# Antibody substitutions at the surface of a bacterial DUF1330 protein

The surface this antibody covers combines a helical stretch with neighboring strands and loops, and presents charged, polar and hydrophobic side chains. It belongs to the target, a bacterial DUF1330 domain-containing protein.

Target sequence: MLLGCLTSIFEVIHISIKTEKNLEETKKVPKGYWINHVEEIIDQEAFNRYVTKVNALIERGEFKMIAIGPVAKTQIGAKDMQFAAVAEFETFEKAMSFKSHPDYIDALNELGADEIMSVKRTSCVVSG

Starting antibody Fv: VH: EVQLQQSGAELVKAGASVKLSCPASGLSITTSQSHWVKQRPEQGLEWIGRIHPRSGRTKFDPKFQGKATITADTSSNTAYLQLSSLTSEDTAVYYCARQYGFGLAYWGQGTTLTVSS VL: DIQMTQSSSSFSVSLGDRVTITCKATEDIHKFLAWYQQKPGSAPRLLISGFNLLQTGVPSRFSGSGSGKDYTLSITSLQTEDVATYYCQQFWSDPYTFGGGTKLEIK

Predicted complex (target, then binder):
Amino acid sequence: MLLGCLTSIFEVIHISIKTEKNLEETKKVPKGYWINHVEEIIDQEAFNRYVTKVNALIERGEFKMIAIGPVAKTQIGAKDMQFAAVAEFETFEKAMSFKSHPDYIDALNELGADEIMSVKRTSCVVSG
Amino acid sequence: EVQLQQSGAELVKAGASVKLSCPASGLSITTSQSHWVKQRPEQGLEWIGRIHPRSGRTKFDPKFQGKATITADTSSNTAYLQLSSLTSEDTAVYYCARQYGFGLAYWGQGTTLTVSS
Amino acid sequence: DIQMTQSSSSFSVSLGDRVTITCKATEDIHKFLAWYQQKPGSAPRLLISGFNLLQTGVPSRFSGSGSGKDYTLSITSLQTEDVATYYCQQFWSDPYTFGGGTKLEIK
């Protein structure tokens, strides 16, 4: 009932004000994630060179792998994937823009002008 | 569960050819590349070659060029190794294996080939 | 082509020992190295890929390290079931050559 909501509103407003003040003192930007699945490696040597350059970006701290390895089981899906990786970026904005980063483009060049000639995979970006 | 159930032991005359099979269950042949590995009695592992099952493209160690042929059949989910012009040097156990990422994660039990003179 | 050398063909070891097996490539393999365990009468078993990624179900006493041309497999607190032959394999470029193997034997 509307009166019951108004009786609780004073308590909710007080809690929200206190919570909002604490949140502003510790506010953090959201992280970003690339979720990658490899279906097929067509040119293994090209893919190996690409991975080597990507590993150099990880080592210098551009992002980190929080899960990586061969797919243990395909639970639901039309296709079997052989390998998967989850990359974590410090900010969502970095995750959204990193595909255009000059050093990542340099790694992509190992896969050729059209990377589907070297590897068949999916990749998406999500916010933390 | 993934299984690579290789064909049984072979006794074959020198100069002949043999075709070894590696049917898979629990794993589609199109998911990953199939590799073949040779191991002579009391010896180490020798990489023979690999096949990409969708394109049919193969790569071989130079020592096996002209000796080995690798094929795959998606309808039967089976990889094959054919060895020609057999000699006593071909007497060995032959393993099939499946690549996952950057290693051979699944192995068959091996097929023993004995080449008689 | 890249050749892989395991300098020791065999080690005599005791239970509980720390064992280090080495593998050297003729060229930089950029950490594309796998380690396999093989027991008599059995197929090889993948232990480690990508030089240090431990495969599911492999005991944590196994570990890999290295870079460039030089790689190691370490076994801490050797168990009876670790008595086997160990092979490295480079996965950088075709042909994907194996090392000659290192056999562990109990004293």
């Amino acid at each position: 009932m509307l009166l019951g909501c108004l009786t609780s509103i004073f308590e909710v407003i007080h809690i929200s004000i206190k919570t909002e003040k604490n949140l502003e003192e510790t506010k953090k930007v959201p992280k970003g994630y690339w979720i990658n699945h490899v279906e097929e490696i067509i040119d293994q040597e090209a893919f190996n060179r690409y991975v080597t350059k990507v590993n150099a970006l990880i080592e210098r701290g551009e992002f980190k792998m929080i899960a990586i390895g061969p797919v243990a089981k395909t639970q639901i899906g039309a296709k079997d994937m052989q390998f998967a990786a989850v990359a974590e970026f410090e900010t969502f904005e970095k995750a959204m823009s990193f595909k255009s980063h000059p050093d990542y483009i340099d790694a992509l060049n190992e896969l050729g002008a059209d990377e589907i000639m070297s590897v068949k995979r999916t990749s998406c970006v999500v916010s933390g | 569960e993934v299984q690579l159930q290789q064909s049984g032991a072979e006794l074959v005359k020198a100069g002949a050819s043999v075709k070894l099979s590696c049917p898979a269950s629990g794993l589609s042949i199109t998911t990953s590349q199939s590799h073949w590995v040779k191991q002579r009695p009391e010896q180490g592992l020798e990489w023979i070659g690999r096949i990409h099952p969708r394109s049919g493209r193969t790569k071989f160690d130079p020592k096996f060029q002209g000796k080995a042929t690798i094929t795959a059949d998606t309808s039967s989910n089976t990889a094959y190794l054919q060895l020609s012009s057999l000699t006593s040097e071909d007497t060995a156990v032959y393993y099939c294996a499946r690549q996952y990422g950057f290693g051979l994660a699944y192995w068959g039990q091996g097929t023993t080939l004995t080449v008689s003179s | 082509d890249i050749q892989m050398t395991q300098s020791s063909s065999s080690f005599s070891v005791s239970l509980g020992d720390r064992v280090t097996i080495t593998c050297k490539a003729t060229e930089d393999i950029h950490k594309f190295l796998a380690w396999y365990q093989q027991k008599p009468g059995s197929a090889p078993r993948l232990l480690i890929s990508g030089f240090n990624l431990l495969q599911t179900g492999v005991p944590s006493r196994f570990s890999g390290s290295g870079s460039g041309k030089d790689y190691t497999l370490s076994i801490t607190s050797l168990q009876t079931e670790d008595v086997a032959t160990y092979y490295c394999q480079q996965f950088w470029s075709d042909p994907y050559t194996f090392g000659g193997g290192t056999k562990l034997e109990i004293k």

Binder residues are marked HC (heavy chain) or LC (light chain), and unmarked residues belong to the target. Numbering runs sequentially along each chain. The complexes described here are computed models, and every binding outcome is a prediction drawn from them, not a measurement.

## Step 1: HC Q33→N

Q: HC Q33, in CDR-H1, hydrogen-bonds to the backbone of target I41. What happens when it becomes asparagine?

A: Predicted affinity decreases sharply, and the starting design stays. The variant cannot be placed reliably on the target. Asparagine keeps the amide but is one carbon shorter, so it may fail to reach I41.

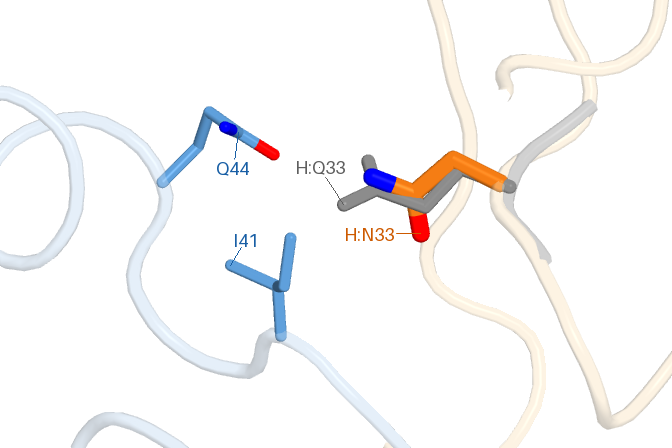
HC Q33→N is overlaid on the earlier pose near target I41 and Q44, with the old side chain gray, the new one orange and target residues blue. Only one of the repeated predictions is pictured each time, with dashes for its possible hydrogen bonds; only those that persist from model to model count as bonds in the text.

## Step 2: HC H52→Y + HC F102→D

Q: HC H52, in CDR-H2, rests against E40 and hydrogen-bonds to it and to the I41 backbone. HC F102, in CDR-H3, contacts F47, V51 and F83. How do tyrosine and aspartate fare in their places?

A: The variant is predicted to bind far worse and is dropped. Its pose is uncertain. Tyrosine may disrupt the hydrogen bonds, and aspartate would put a charge against hydrophobic residues, but their effects cannot be separated.

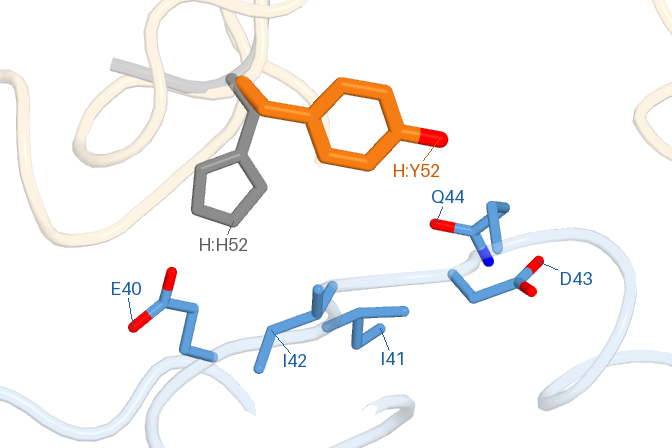
HC H52→Y is overlaid on the earlier pose beside target E40, I41, I42, D43 and Q44.

## Step 3: LC Q55→D

Q: LC Q55, in CDR-L2, only grazes target P70. What does aspartate do here?

A: A much weaker binder is expected, so the starting design remains. No dependable pose emerges, and the faint original contact does not explain so large a loss.

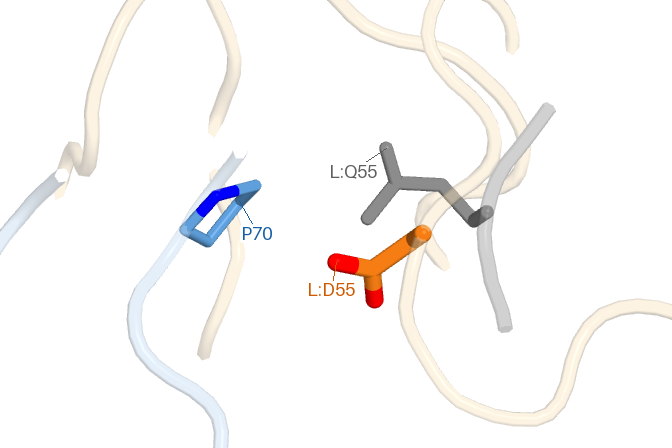
LC Q55→D is shown with target P70.

## Step 4: LC W92→Q + LC Y96→S

Q: In CDR-L3, LC W92 lies against N48 and R49 and hydrogen-bonds to N48 through its backbone, while LC Y96 brushes Q44. What if both become smaller polar residues?

A: Predicted affinity is about the same, and the pair is not adopted. LC Q92 keeps the backbone bond, LC S96 makes no lasting contact, and the HC G101 backbone gains a bond to Q82. The two rings appear dispensable in this design, though the new bond may offset a loss.

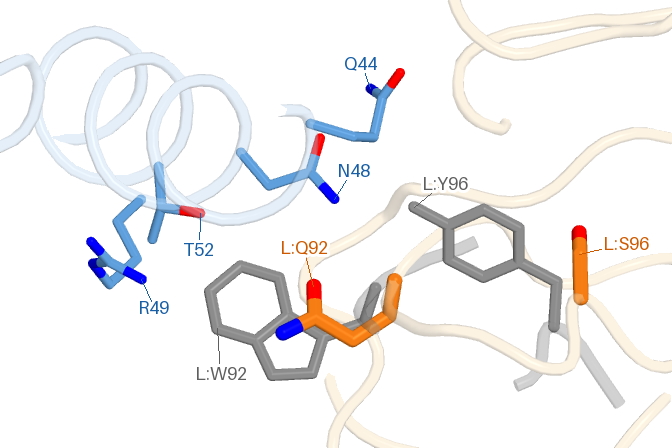
LC W92→Q + LC Y96→S is shown with target Q44, N48, R49 and T52.

## Step 5: HC Y100→R + LC L53→F

Q: HC Y100, in CDR-H3, sits against P70 and Q82, while LC L53, in CDR-L2, has no consistent target contact. What follows from arginine and phenylalanine?

A: Predicted affinity increases, making this the best design so far. HC R100 forms a salt bridge with D80, hydrogen-bonds to the M81 backbone and still lies against Q82. LC F53 covers I68, G69, P70 and F83. Elsewhere, LC F51 meets target V51, and HC R54 comes near the similarly charged K120. Charge pairing and hydrophobic burial could both contribute, but neither is tested alone.

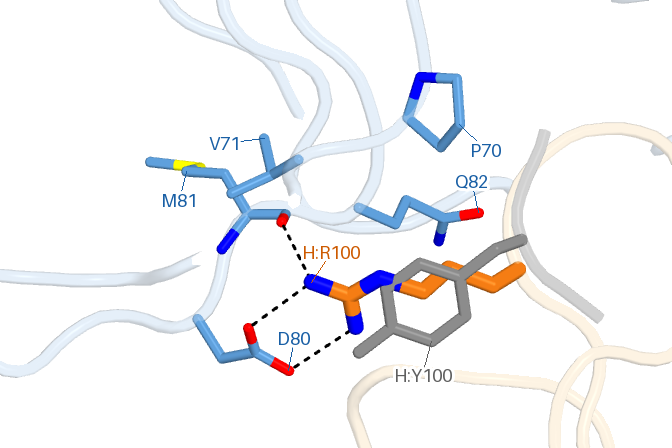
HC Y100→R is shown with target P70, V71, D80, M81 and Q82.

## Step 6: HC T30→N + LC F51→L

Q: HC T30, in CDR-H1, just reaches E40, and LC F51, in CDR-L2, leans on target V51. How do asparagine and leucine compare?

A: This design is predicted to bind better, and both substitutions carry forward. HC N30 still only skims E40, while LC L51 lightly touches V51 and N55. These sparse contacts leave the gain unexplained.

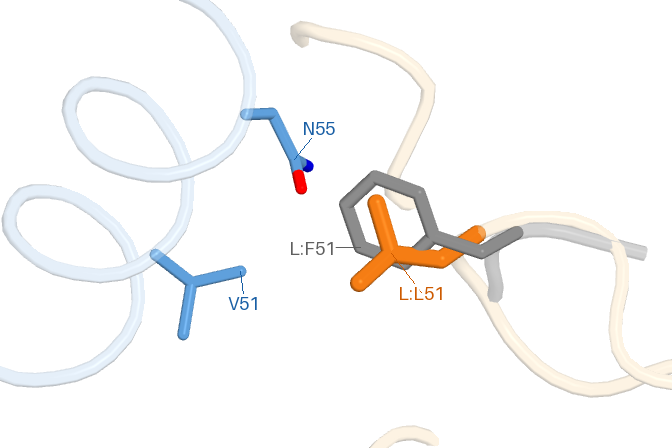
LC F51→L is shown with target V51 and N55.

## Step 7: LC D94→V

Q: LC D94, in CDR-L3, hydrogen-bonds through its backbone to E45, with the two acidic side chains close together. What is the effect of valine?

A: The variant is expected to be a stronger binder and is kept. The backbone bond survives, although neighboring LC S93 loses its hydrogen bond to E45. Relief of repulsion between the negative charges probably outweighs that loss.

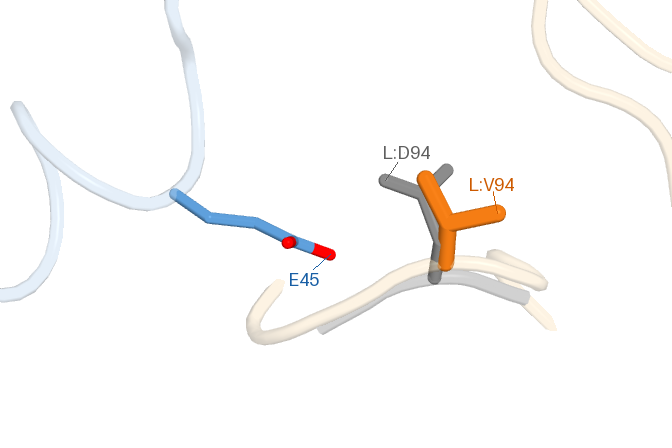
LC D94→V is shown with target E45.

## Step 8: HC P53→A

Q: HC P53, in CDR-H2, makes no regular contact with the target. Does alanine change anything?

A: Predicted affinity increases, and this becomes the best design so far. HC A53 also stays clear of the target, but HC T31 now rests against E39 and D80, and HC Q33 gains a hydrogen bond to Q82. Removing the rigid proline may let the neighboring loops settle more closely.

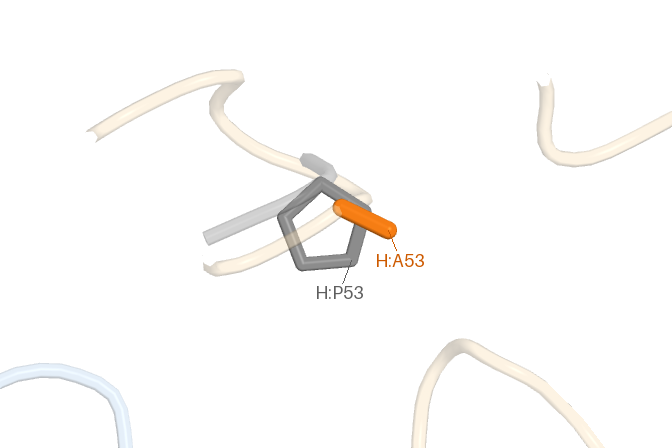
HC P53→A is shown with no target residue near enough to draw.

## Step 9: HC T31→H + HC G101→Y

Q: HC T31, in CDR-H1, contacts E39 and D80 and hydrogen-bonds to the latter. The backbone of HC G101, in CDR-H3, bonds to Q82. What happens with a ring at each position?

A: The pair is predicted to bind worse and is set aside. HC H31 trades the threonine contacts for a backbone bond to Q82. HC Y101 reaches I68, P70 and F83, and HC R50 gains a salt bridge with E45. However, HC F102 loses F83, LC F53 loses I68 and HC Q33 loses Q82. The tyrosine may compete for surface its neighbors already cover, though either substitution could be responsible.

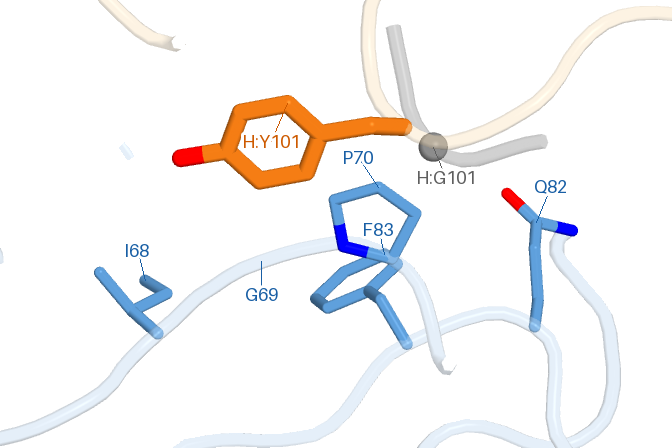
HC G101→Y is shown with target I68, G69, P70, Q82 and F83.

## Step 10: HC R54→V + HC G101→F

Q: HC R54, in CDR-H2, forms salt bridges with E39 and E40 while lying near K120, and HC G101 has its backbone bond to Q82. What do valine and phenylalanine bring?

A: Predicted affinity decreases, so neither is retained. HC V54 falls out of contact. HC F101 keeps the bond and meets I41 and F83, while HC T31 loses its packing against E39 and D80, and HC Q33 exchanges Q82 for the I42 backbone. The added packing plausibly fails to repay the lost salt bridges and CDR-H1 contacts.

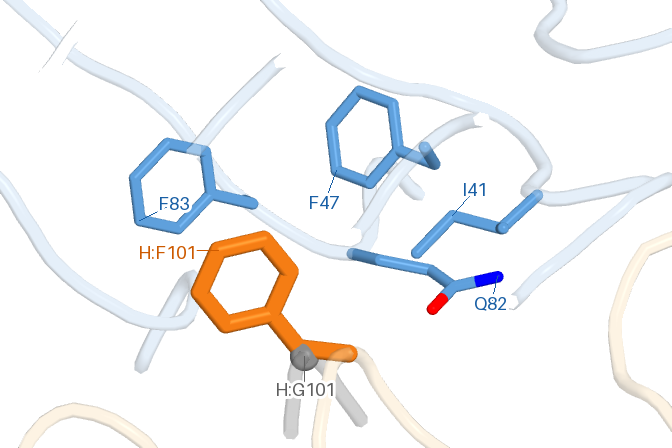
HC G101→F is shown with target I41, F47, Q82 and F83.

## Step 11: HC R54→K + LC L51→I

Q: HC R54 pairs with E39 and E40, and LC L51 skims V51 and N55. How do their close relatives lysine and isoleucine perform?

A: A weaker binder is expected, leaving the best design so far unchanged. LC I51 makes the same light contacts, but HC K54 bridges only to E40 and remains near K120. The contacts gained in step 8 disappear, although HC R50 pairs with E45 and HC Q33 bonds to the I42 backbone. Arginine's broad charged group may span both glutamates better, but a cost from isoleucine cannot be excluded.

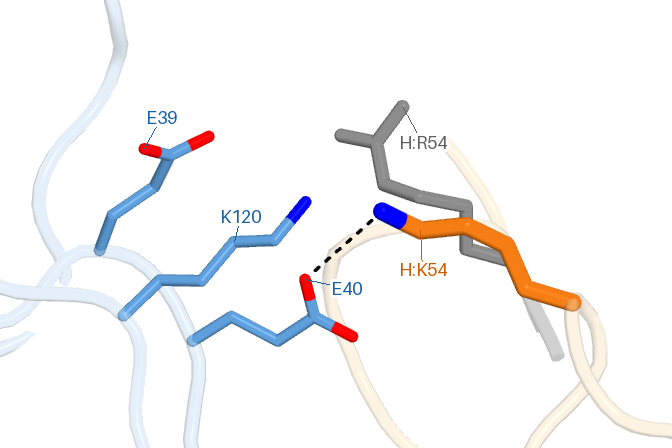
HC R54→K is shown with target E39, E40 and K120.

## Step 12: HC R54→F + HC F102→W

Q: HC R54 holds the two glutamates, and HC F102 now sits against F47 and F83. What if they become phenylalanine and tryptophan?

A: This variant is predicted to bind worse and is discarded. HC F54 hardly reaches E40. HC W102 contacts F47, V51 and F83 and hydrogen-bonds to N48, while LC F91 and LC Y96 lose their packing against Q44 and HC Q33 loses Q82. The missing salt bridges are a likely cost, and tryptophan's own effect remains unknown.

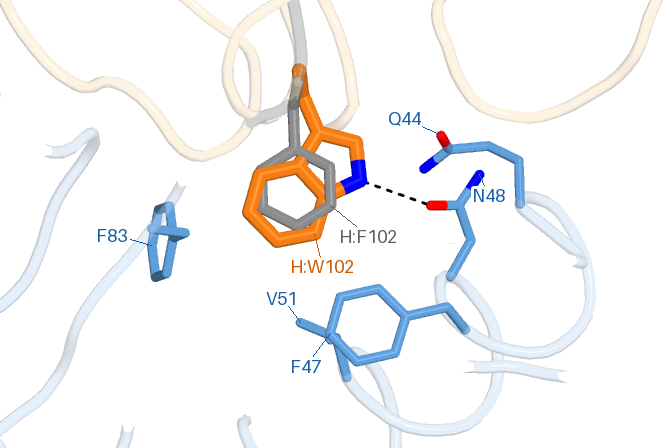
HC F102→W is shown with target Q44, F47, N48, V51 and F83.

## Step 13: HC F102→R

Q: The HC F102 ring meets the rings of F47 and F83. What does arginine do in its place?

A: Predicted affinity decreases steeply, and phenylalanine stays. HC R102 makes only glancing contact with Q44, F47, N48 and V51, and the gains of step 8 are lost. A charged group probably suits this hydrophobic patch poorly, which is also consistent with step 2.

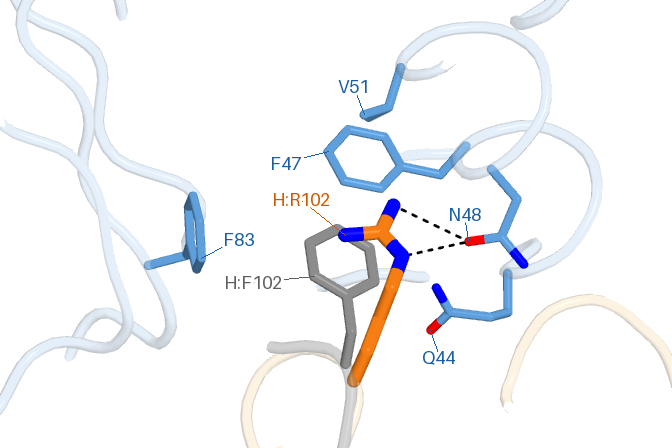
HC F102→R is shown with target Q44, F47, N48, V51 and F83.

## Step 14: HC F102→L

Q: How does leucine, also hydrophobic, compare with HC F102 against F47 and F83?

A: It is expected to give a weaker binder and is not kept. HC L102 loses both aromatic partners and merely brushes Q44 and N48, while LC F91 loses its packing against Q44. Hydrophobicity alone seems insufficient without the ring's reach and flat shape.

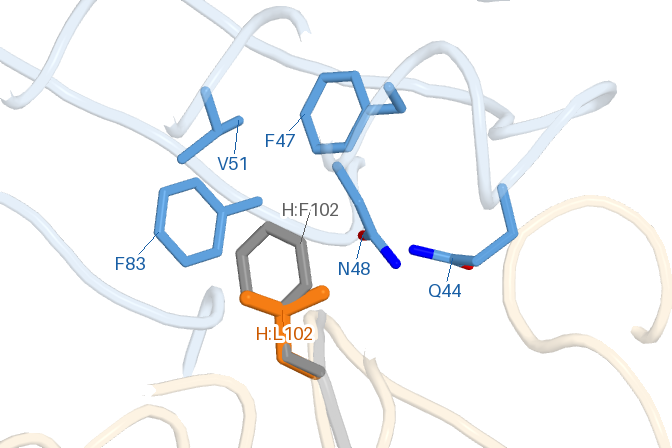
HC F102→L is shown with target Q44, F47, N48, V51 and F83.

## The final design

The best design overall comes from step 8 and is predicted to bind far better than the start, with a confidently modeled interface. It carries HC T30→N + HC P53→A + HC Y100→R + LC F51→L + LC L53→F + LC D94→V.

Final sequence: VH: EVQLQQSGAELVKAGASVKLSCPASGLSINTSQSHWVKQRPEQGLEWIGRIHARSGRTKFDPKFQGKATITADTSSNTAYLQLSSLTSEDTAVYYCARQRGFGLAYWGQGTTLTVSS VL: DIQMTQSSSSFSVSLGDRVTITCKATEDIHKFLAWYQQKPGSAPRLLISGLNFLQTGVPSRFSGSGSGKDYTLSITSLQTEDVATYYCQQFWSVPYTFGGGTKLEIK

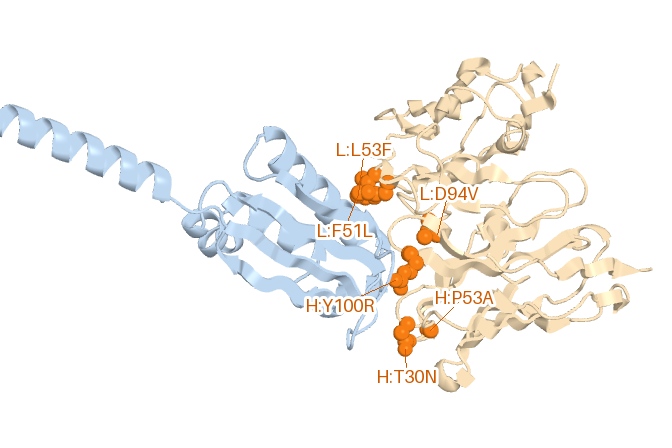
The whole final complex shows the target in pale blue and the binder in pale orange, with side chains that differ from the start as orange spheres.

## What this target wants from a binder

The predictions favor aromatic cover for the hydrophobic patch, with HC F102 against F47 and F83 and LC F53 over I68 to P70. They also favor positive partners for acidic residues: HC R54 for E39 and E40, and HC R100 for D80. Of these four positions, only HC 102 is tested alone. Beside E45, neutral valine at LC 94 is preferred to aspartate.

Glutamine at HC 33 supplies a bond to the I41 backbone, and alanine at HC 53 appears to help the loops fit. The model also retains untested contacts, including LC K31 with E59 and LC F32 with N48 and V51.

The predictions argue against shortening HC Q33, placing aspartate at LC 55, or putting a charge or leucine at HC 102. Replacing HC R54 or adding a ring at HC G101 also looks unfavorable, though that evidence comes only from paired substitutions.